Binding a type I restriction endonuclease with a small protein

The site on this target, a type I restriction endonuclease from Gammaproteobacteria, combines nonpolar side chains, a stretch of strand backbone and clusters of charge. A binder has to cover the nonpolar surface while replacing the hydrogen bonds that polar groups lose when water is displaced. Every structure and outcome described here is computed, and none comes from a binding experiment.

Target sequence: MLGINENTIEQSAIATMQSLGWDYAYGKTILLGCQNEWRERTGEVILKPLLAAAIAKLNPNLPAAEVENVVAMVCRADTGDLAERNRGAYEWLRNGVPYRYQAQGEQKFEVVRLVDFGVPAHNDFRIVNQLDIGGKKGNRIPVLIAFFNGLPVGVFERKYSRKENAYSGKA

Starting minibinder, 78 residues: QYVIDDDDFEEVYNEVEDIFSSSGFGEGRFLSFSKDGKLIFLVPVYSKKEDKIKLLRYIASSPKEMLKKMEDIPYEID

The predicted pose of the binder on its target:
Amino acid sequence: MLGINENTIEQSAIATMQSLGWDYAYGKTILLGCQNEWRERTGEVILKPLLAAAIAKLNPNLPAAEVENVVAMVCRADTGDLAERNRGAYEWLRNGVPYRYQAQGEQKFEVVRLVDFGVPAHNDFRIVNQLDIGGKKGNRIPVLIAFFNGLPVGVFERKYSRKENAYSGKA
Amino acid sequence: QYVIDDDDFEEVYNEVEDIFSSSGFGEGRFLSFSKDGKLIFLVPVYSKKEDKIKLLRYIASSPKEMLKKMEDIPYEID
């Protein structure tokens, strides 16, 4: 019975997000060899092909090899202070990734855009359920993860939703 | 938006950060729905004055609106 109630809450959340304009993908299909080949391994959370496509589109002068390098930079974990990592991720999301590379014998500098704030419709806005992601204490499967261009930007968990409702009621 | 200050939030924040820590990118935002069916997203922000993480609350009617509001979220607060 609990599994049935959990599926109902999950399906209601999916329907609500879709009604707000989010696209959807089933997390178990997000793997090489499946319907949506956006991950090479279970446990990964960044959907690298979606991010690469967005970077290429937003930064048309950036060569394909450099797009892949920027994706790798974005995906590289930093074991530093949590607050510093959080601020760094905000800066890259909002302001772009400062990036230097060589082309045609010249050193080039670009601020590489990850999301299109100027034309929001150009971005991929997607929710995913049932996505098995890696954590320090083992894998986790959040109820829903929200993505901008393959970058995780939010998570829906039933228990956090109930806590937020309590906070919101006080406001 | 407004600031929500609640000692329980540290537990919630740490669990969300554990989910995203393996990616090396991004921060977790807690998603829920308002009574009228809009998206609520809570953003953890460091408070220099209190030396702790606090949650800023935003509401969006679309992913485009969420994106626009994220453009102006402060990196940290007093």

The binder meets the site with two helices, three strands and several loops. Each step alters the template, meaning the best design so far, and is compared with it.

Step 1 changes Ile4 to Val, Phe25 to Leu, Ser32 to Pro and Leu67 to Arg, and is predicted to weaken binding greatly. No reliable bound arrangement emerges. In the template these positions touch, respectively, the target's Tyr167, a pocket around Val74, Ser161 and a nonpolar patch around Phe117. A charge in that patch and a proline in the binder's first strand are plausible liabilities, though neither is isolated.

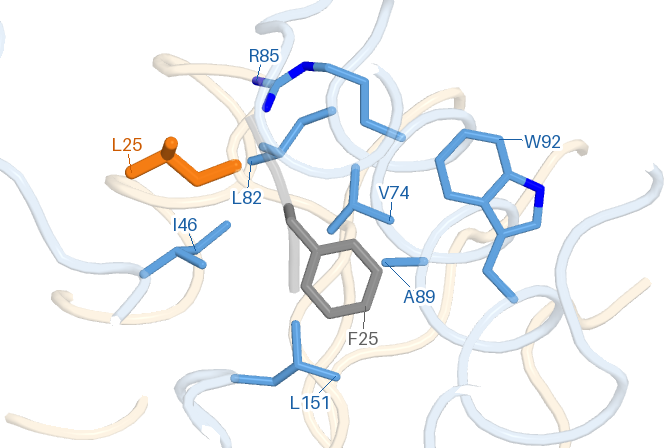
Phe25 to Leu, overlaid on the template's pose, with the old side chain gray, the new one orange and target residues including Ile46, Val74 and Leu151 blue. These views use one predicted model apiece and draw its polar contacts as dashes; the discussion ignores those that don't recur across predictions.

Step 2 combines Glu27 to Tyr, Leu31 to Ile, Gly37 to Val and Pro74 to Tyr. It is predicted to diminish binding sharply, again leaving the binder's placement uncertain. Of the original residues, only Leu31 in the first strand is closely engaged, lying against target Gly154, Val155 and Phe156 and pairing backbones with Val155. Altered branching could disturb that fit, but the other changes might equally distort the fold.

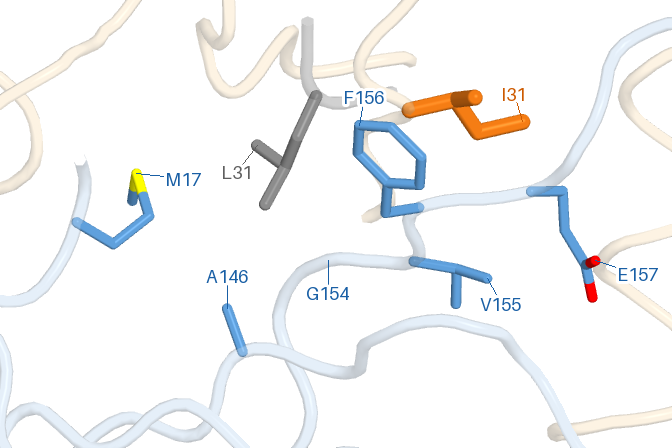
Leu31 to Ile beside target Gly154, Val155 and Phe156.

In step 3, Phe20 to Ser is predicted to leave binding about the same. The ring, on the first helix, rests against target Pro152, Gly154 and Val155, whereas serine only grazes residues such as Leu82 and Arg85. The contacts do not explain why losing this packing costs so little.

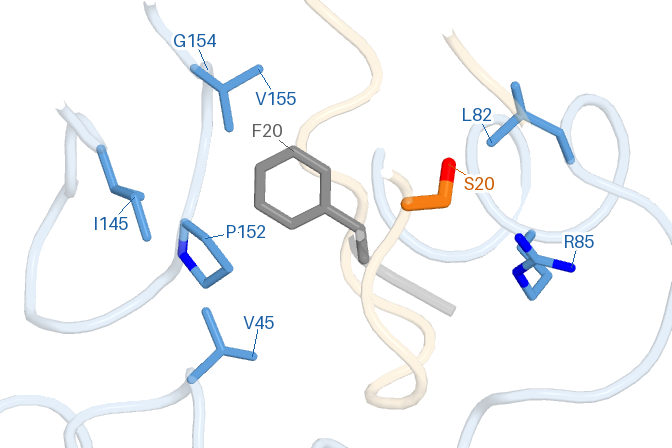
Phe20 to Ser with target Pro152, Gly154 and Val155.

Step 4 introduces Ile4 to Val, Phe25 to Trp, Ile40 to His and Asp72 to Gln, a set predicted to weaken binding. Tryptophan extends the pocket contacts to target Trp92 and Leu93 and hydrogen-bonds to the Pro152 backbone. However, binder positions 4 and 40 release target Tyr167 and Glu164, while position 72 stays peripheral. A fuller pocket does not ensure a better design overall.

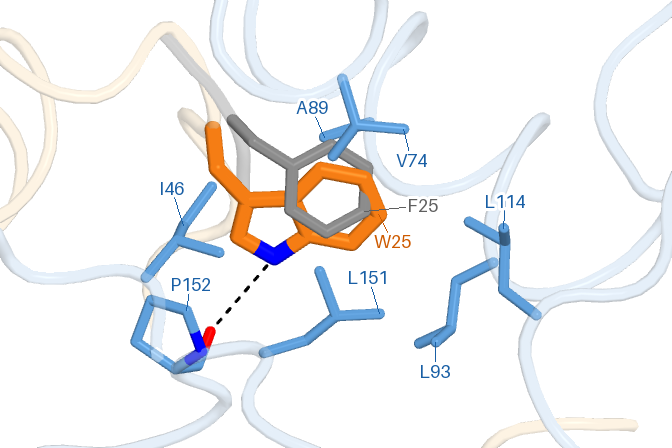
Phe25 to Trp among target Val74, Leu93, Leu151 and Pro152.

Phe33 to Ile, in step 5, has little predicted effect on binding. This first-strand position gives up target Ala13 but still covers Thr16, Met17 and Phe156, suggesting that an aliphatic group serves this patch as well as a ring. The template keeps phenylalanine.

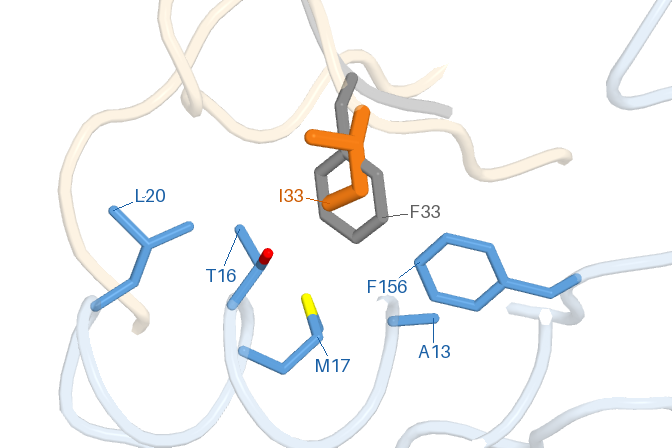
Phe33 to Ile with target Ala13, Thr16, Met17 and Phe156.

Step 6 changes its neighbor, Ser32 to Glu, and predicted binding holds steady. Both side chains lie against target Ser161. The carboxylate finds no salt bridge, which may be why it brings no advantage.

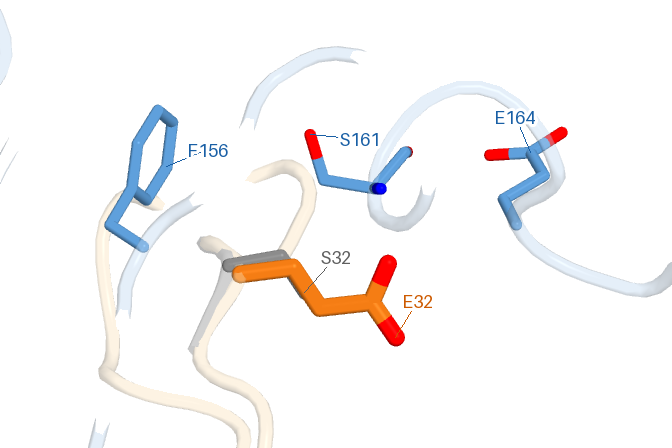
Ser32 to Glu near target Phe156, Ser161 and Glu164.

Step 7, Phe25 to Tyr, is predicted neither to strengthen nor to weaken binding appreciably. This loop residue keeps target Val74, Ala89 and Leu151 but loses Ile46 and Leu114, and its hydroxyl gains no hydrogen bond to the target. The remaining ring packing appears sufficient.

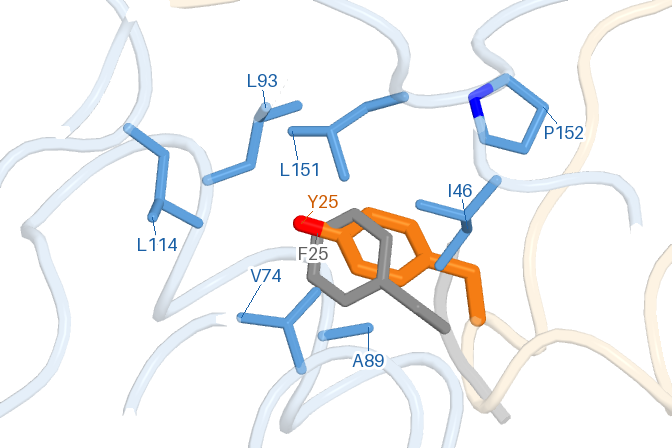
Phe25 to Tyr among target Ile46, Val74, Ala89 and Leu151.

In step 8, Pro74 to Val is predicted to diminish binding greatly. Proline, in the loop after the second helix, only brushes target Arg94, and valine makes no lasting contact, so direct interactions explain little. Proline's ring restricts the backbone and may hold the loop in a useful shape. That inference also fits step 2, where tyrosine replaces it.

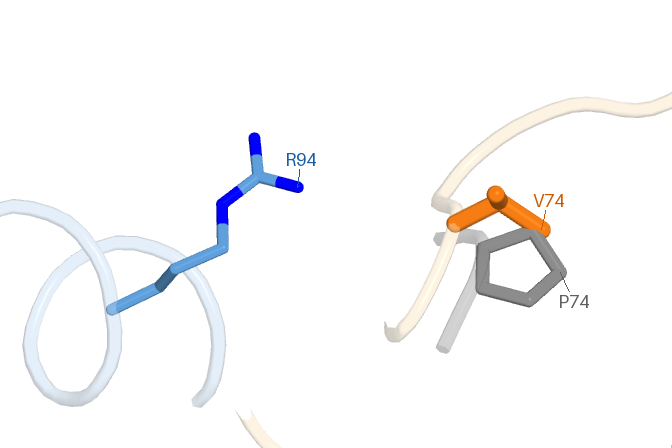
Pro74 to Val beside target Arg94.

Step 9 brings together Glu27 to Leu, Arg29 to Leu, Phe33 to Ile and Met70 to Val, and is predicted to strengthen binding. Where glutamate hardly reaches the target, Leu27 settles against its Tyr90, Leu93 and Val153 and pairs backbones with Pro152. In the first strand, Leu29 gives up target Tyr90, keeps the backbone bond to Val155 and adds one to Val153. Ile33 behaves as in step 5, and Val70 withdraws from target Phe148. Nonpolar burial by the loop, together with longer backbone pairing, is a likely explanation, although no single change can be credited. All four enter the template.

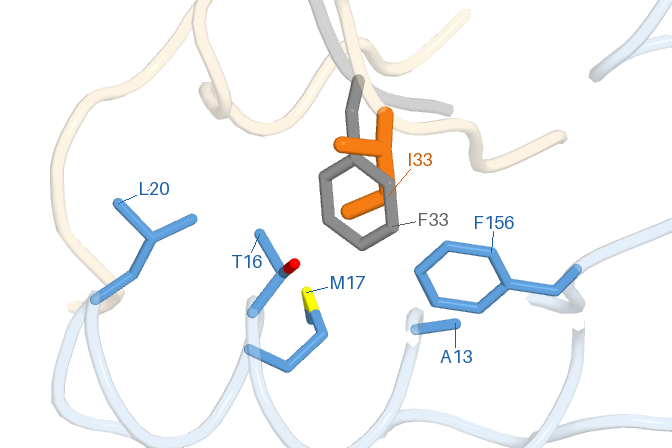
Phe33 to Ile against target Thr16, Met17 and Phe156.

With Ser32 to Lys in step 10, predicted binding is essentially unchanged. Lysine stays against target Ser161 and adds a hydrogen bond to the Lys163 backbone. Elsewhere binder Asp6 loses its bond to target Tyr160, so gains and losses may cancel.

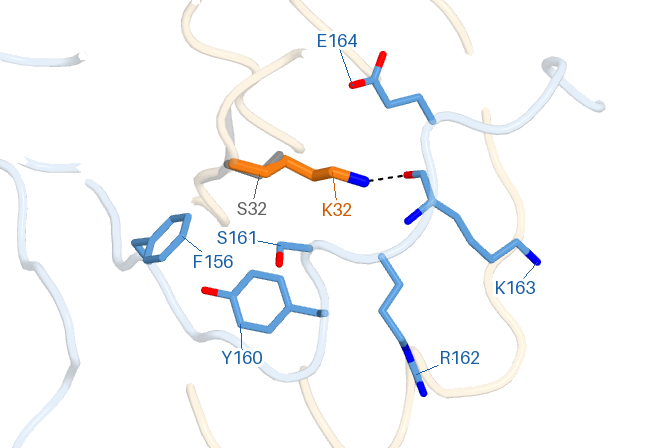
Ser32 to Lys with target Tyr160, Ser161 and Lys163.

Step 11, Ile40 to Tyr, is predicted to diminish binding. Isoleucine in the second strand leans on target Glu164, which tyrosine scarcely meets. That contact also disappears without penalty in steps 5 and 6, so the trouble may instead be fitting a ring here, consistent with the histidine in step 4.

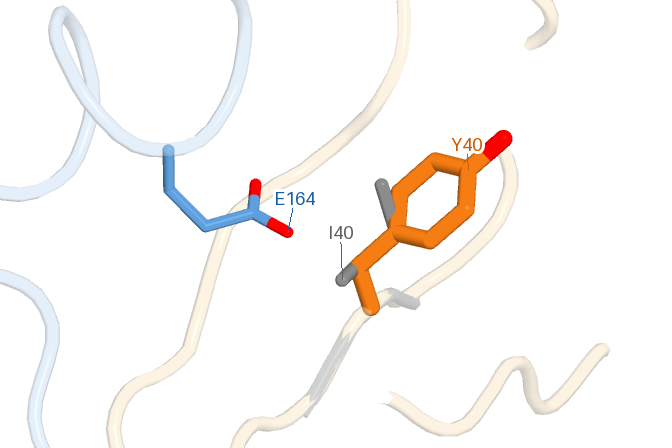
Ile40 to Tyr beside target Glu164.

Step 12 shortens Glu17 to Asp, with no clear change in predicted binding. Glutamate on the first helix only skims target Gly80 and Leu82, whereas aspartate bonds to the Leu82 backbone and forms a salt bridge with Arg85. Such polar pairs may do little more than repay the cost of shedding water. The template retains glutamate.

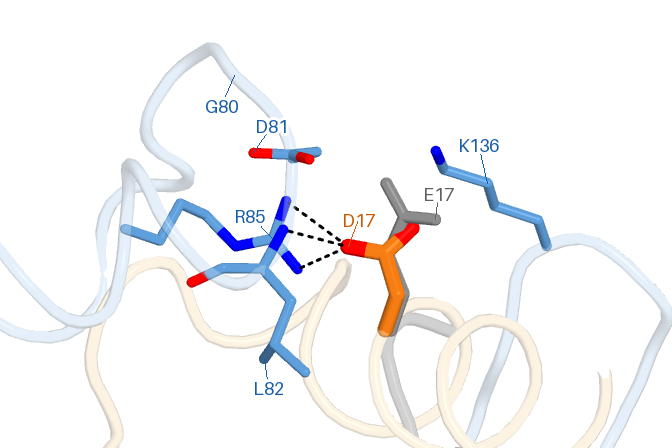
Glu17 to Asp near target Asp81, Leu82 and Arg85.

Step 13 lengthens Asp18 to Glu and is predicted to boost binding. Either acid, projecting from the first helix, hydrogen-bonds to the backbone of target Lys136 and Lys137. Glutamate lies against target Arg140 in place of aspartate's salt bridge, and no longer against Gly135. Its extra methylene may let it reach this basic loop with less strain, though the contacts do not settle the cause. Glu18 joins the template.

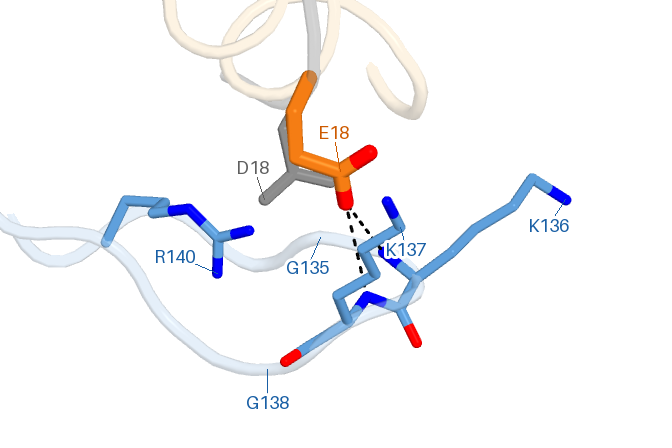
Asp18 to Glu with target Lys136, Lys137 and Arg140.

Step 14 changes Phe20 to Ser, Ser32 to Lys, Lys35 to Glu and Asp72 to Asn. The combination is predicted to weaken binding. Ser20 gives up target Pro152 and Val155, position 32 moves from target Ser161 to Tyr160, and Asn72 remains marginal. Glu35 loses lysine's contact with target Ser168 and sits near the acidic Glu164. The first two changes are each tolerated on earlier templates, so the charge reversal in the loop is a suspect, as is the accumulation of small losses.

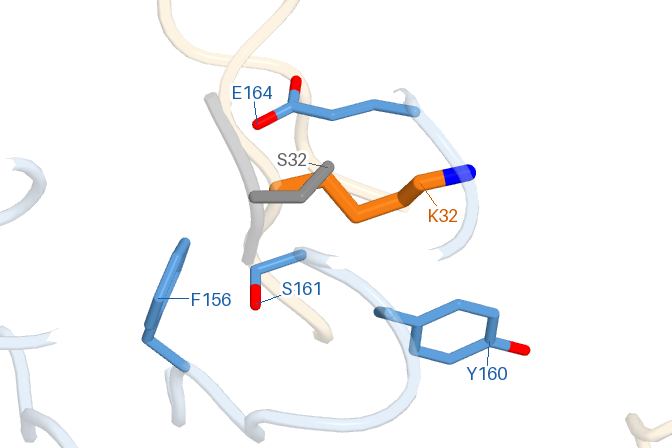
Ser32 to Lys near target Tyr160, Ser161 and Glu164.

In step 15, the set Ile19 to Trp, Gly26 to Tyr, Leu29 to Trp and Ser62 to Ile is predicted to weaken binding severely. No dependable complex results. In the template, Ile19 fits among target Ile133, Arg140, Pro142 and Val155, Leu29 pairs backbones with Val155, and the two loop residues make only glancing contact. Every replacement is larger, so crowding is a reasonable guess.

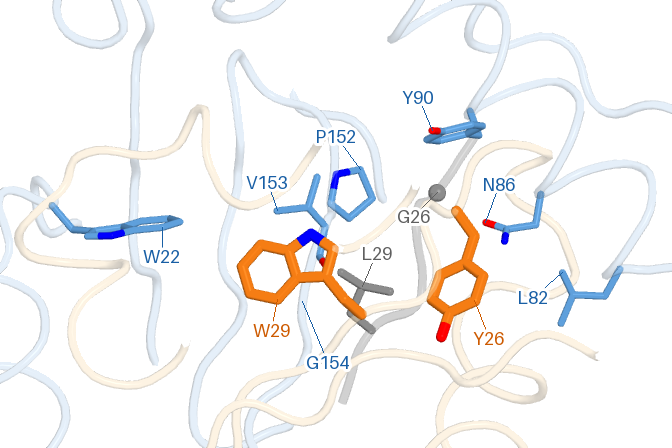
Leu29 to Trp and Gly26 to Tyr with target Asn86, Tyr90, Pro152 and Val153.

Step 16 combines Ile33 to Tyr, Leu39 to Tyr, Lys64 to Tyr and Val70 to Ala, and is predicted to diminish binding greatly. On the strands, Tyr33 gains a hydrogen bond to target Thr16 but leaves Met17, while Tyr39 adds a bond to target Trp22. On the second helix, Tyr64 keeps lysine's partners, and the backbone bond at position 70 shifts from target Arg94 to Tyr90. These contacts do not account for so large a loss. Added bulk and buried hydroxyls on a mostly nonpolar surface may cost more than the new bonds return.

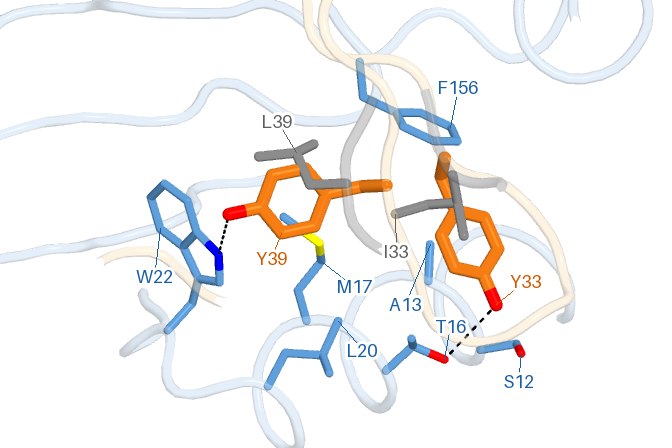
Ile33 to Tyr and Leu39 to Tyr with target Thr16, Met17, Trp22 and Phe156.

Tyr13 to Phe, Glu17 to Asp, Leu42 to Tyr and Glu71 to Lys make up step 17, which is predicted to weaken binding. Phe13 loses tyrosine's hydrogen bonds to target Asp81 and Ala83, while Asp17 again forms a salt bridge with target Arg85. Position 42 trades packing against target Tyr160 for a bond to Glu164, and position 71 keeps its contacts. The effects cannot be separated in this variant.

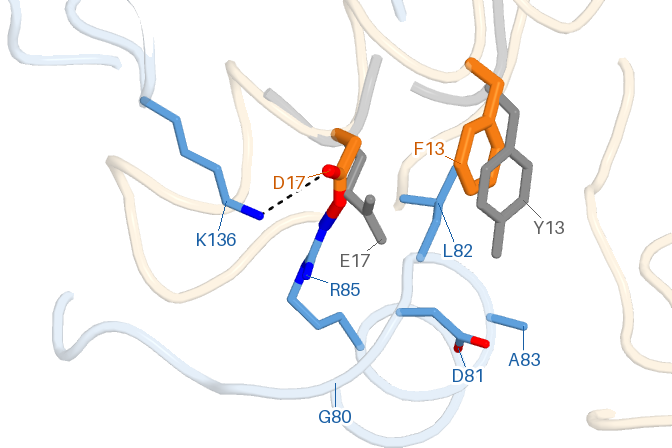
Glu17 to Asp and Tyr13 to Phe near target Asp81, Leu82, Ala83 and Arg85.

Step 18 changes Tyr13 to Phe alone and is predicted to diminish binding. The ring, on the first helix, still touches target Leu82, but the hydrogen bonds to Asp81 and the Ala83 backbone are gone. Since only a hydroxyl is removed, that group appears valuable, probably because it can both donate and accept hydrogen bonds. Its absence could also account for step 17.

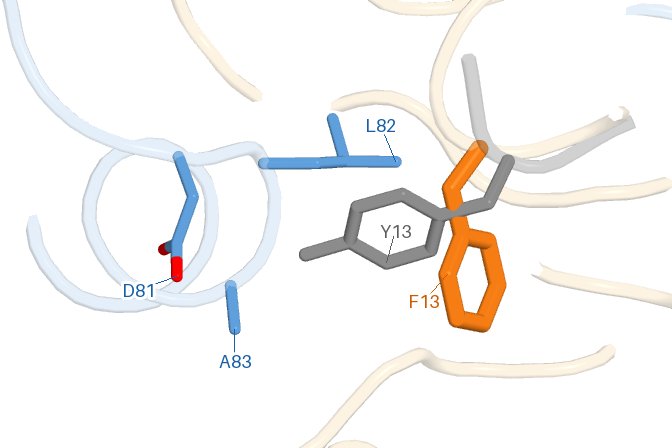
Tyr13 to Phe beside target Asp81, Leu82 and Ala83.

The best design overall is the template from step 13. It carries Asp18 to Glu, Glu27 to Leu, Arg29 to Leu, Phe33 to Ile and Met70 to Val, which together are predicted to strengthen binding relative to the start, with a confidently modelled interface.

Final sequence: QYVIDDDDFEEVYNEVEEIFSSSGFGLGLFLSISKDGKLIFLVPVYSKKEDKIKLLRYIASSPKEMLKKVEDIPYEID

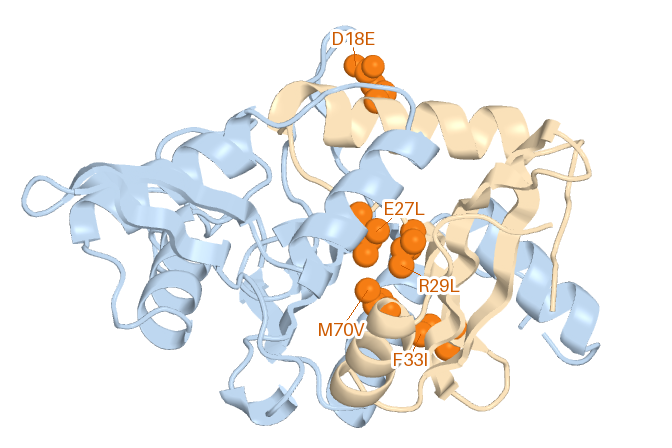
The whole final complex, with the target pale blue, the binder pale orange and the side chains that differ from the start as orange spheres.

The predictions favor a binder that pairs its backbone with the target from Pro152 to Glu157 and surrounds that pairing with nonpolar side chains of moderate size, here Leu27, Leu29 and Leu31. Binder position 25 accepts phenylalanine or tyrosine in the pocket around target Val74, and position 33 accepts isoleucine or phenylalanine. The binder's Ile19, Leu39 and Leu67 cover further nonpolar surface, though none is tested alone.

Among polar groups, the predictions favor the hydroxyl of binder Tyr13 beside target Asp81, and glutamate over aspartate at binder position 18. Extra polar contacts at positions 17 and 32 bring no evident gain. Binder Pro74 and Ile40 are best retained despite their modest contacts. The changes to avoid are a ring at position 40, loss of that proline and, on the less certain evidence of combined changes, charge or several bulky aromatics in the closely packed nonpolar regions.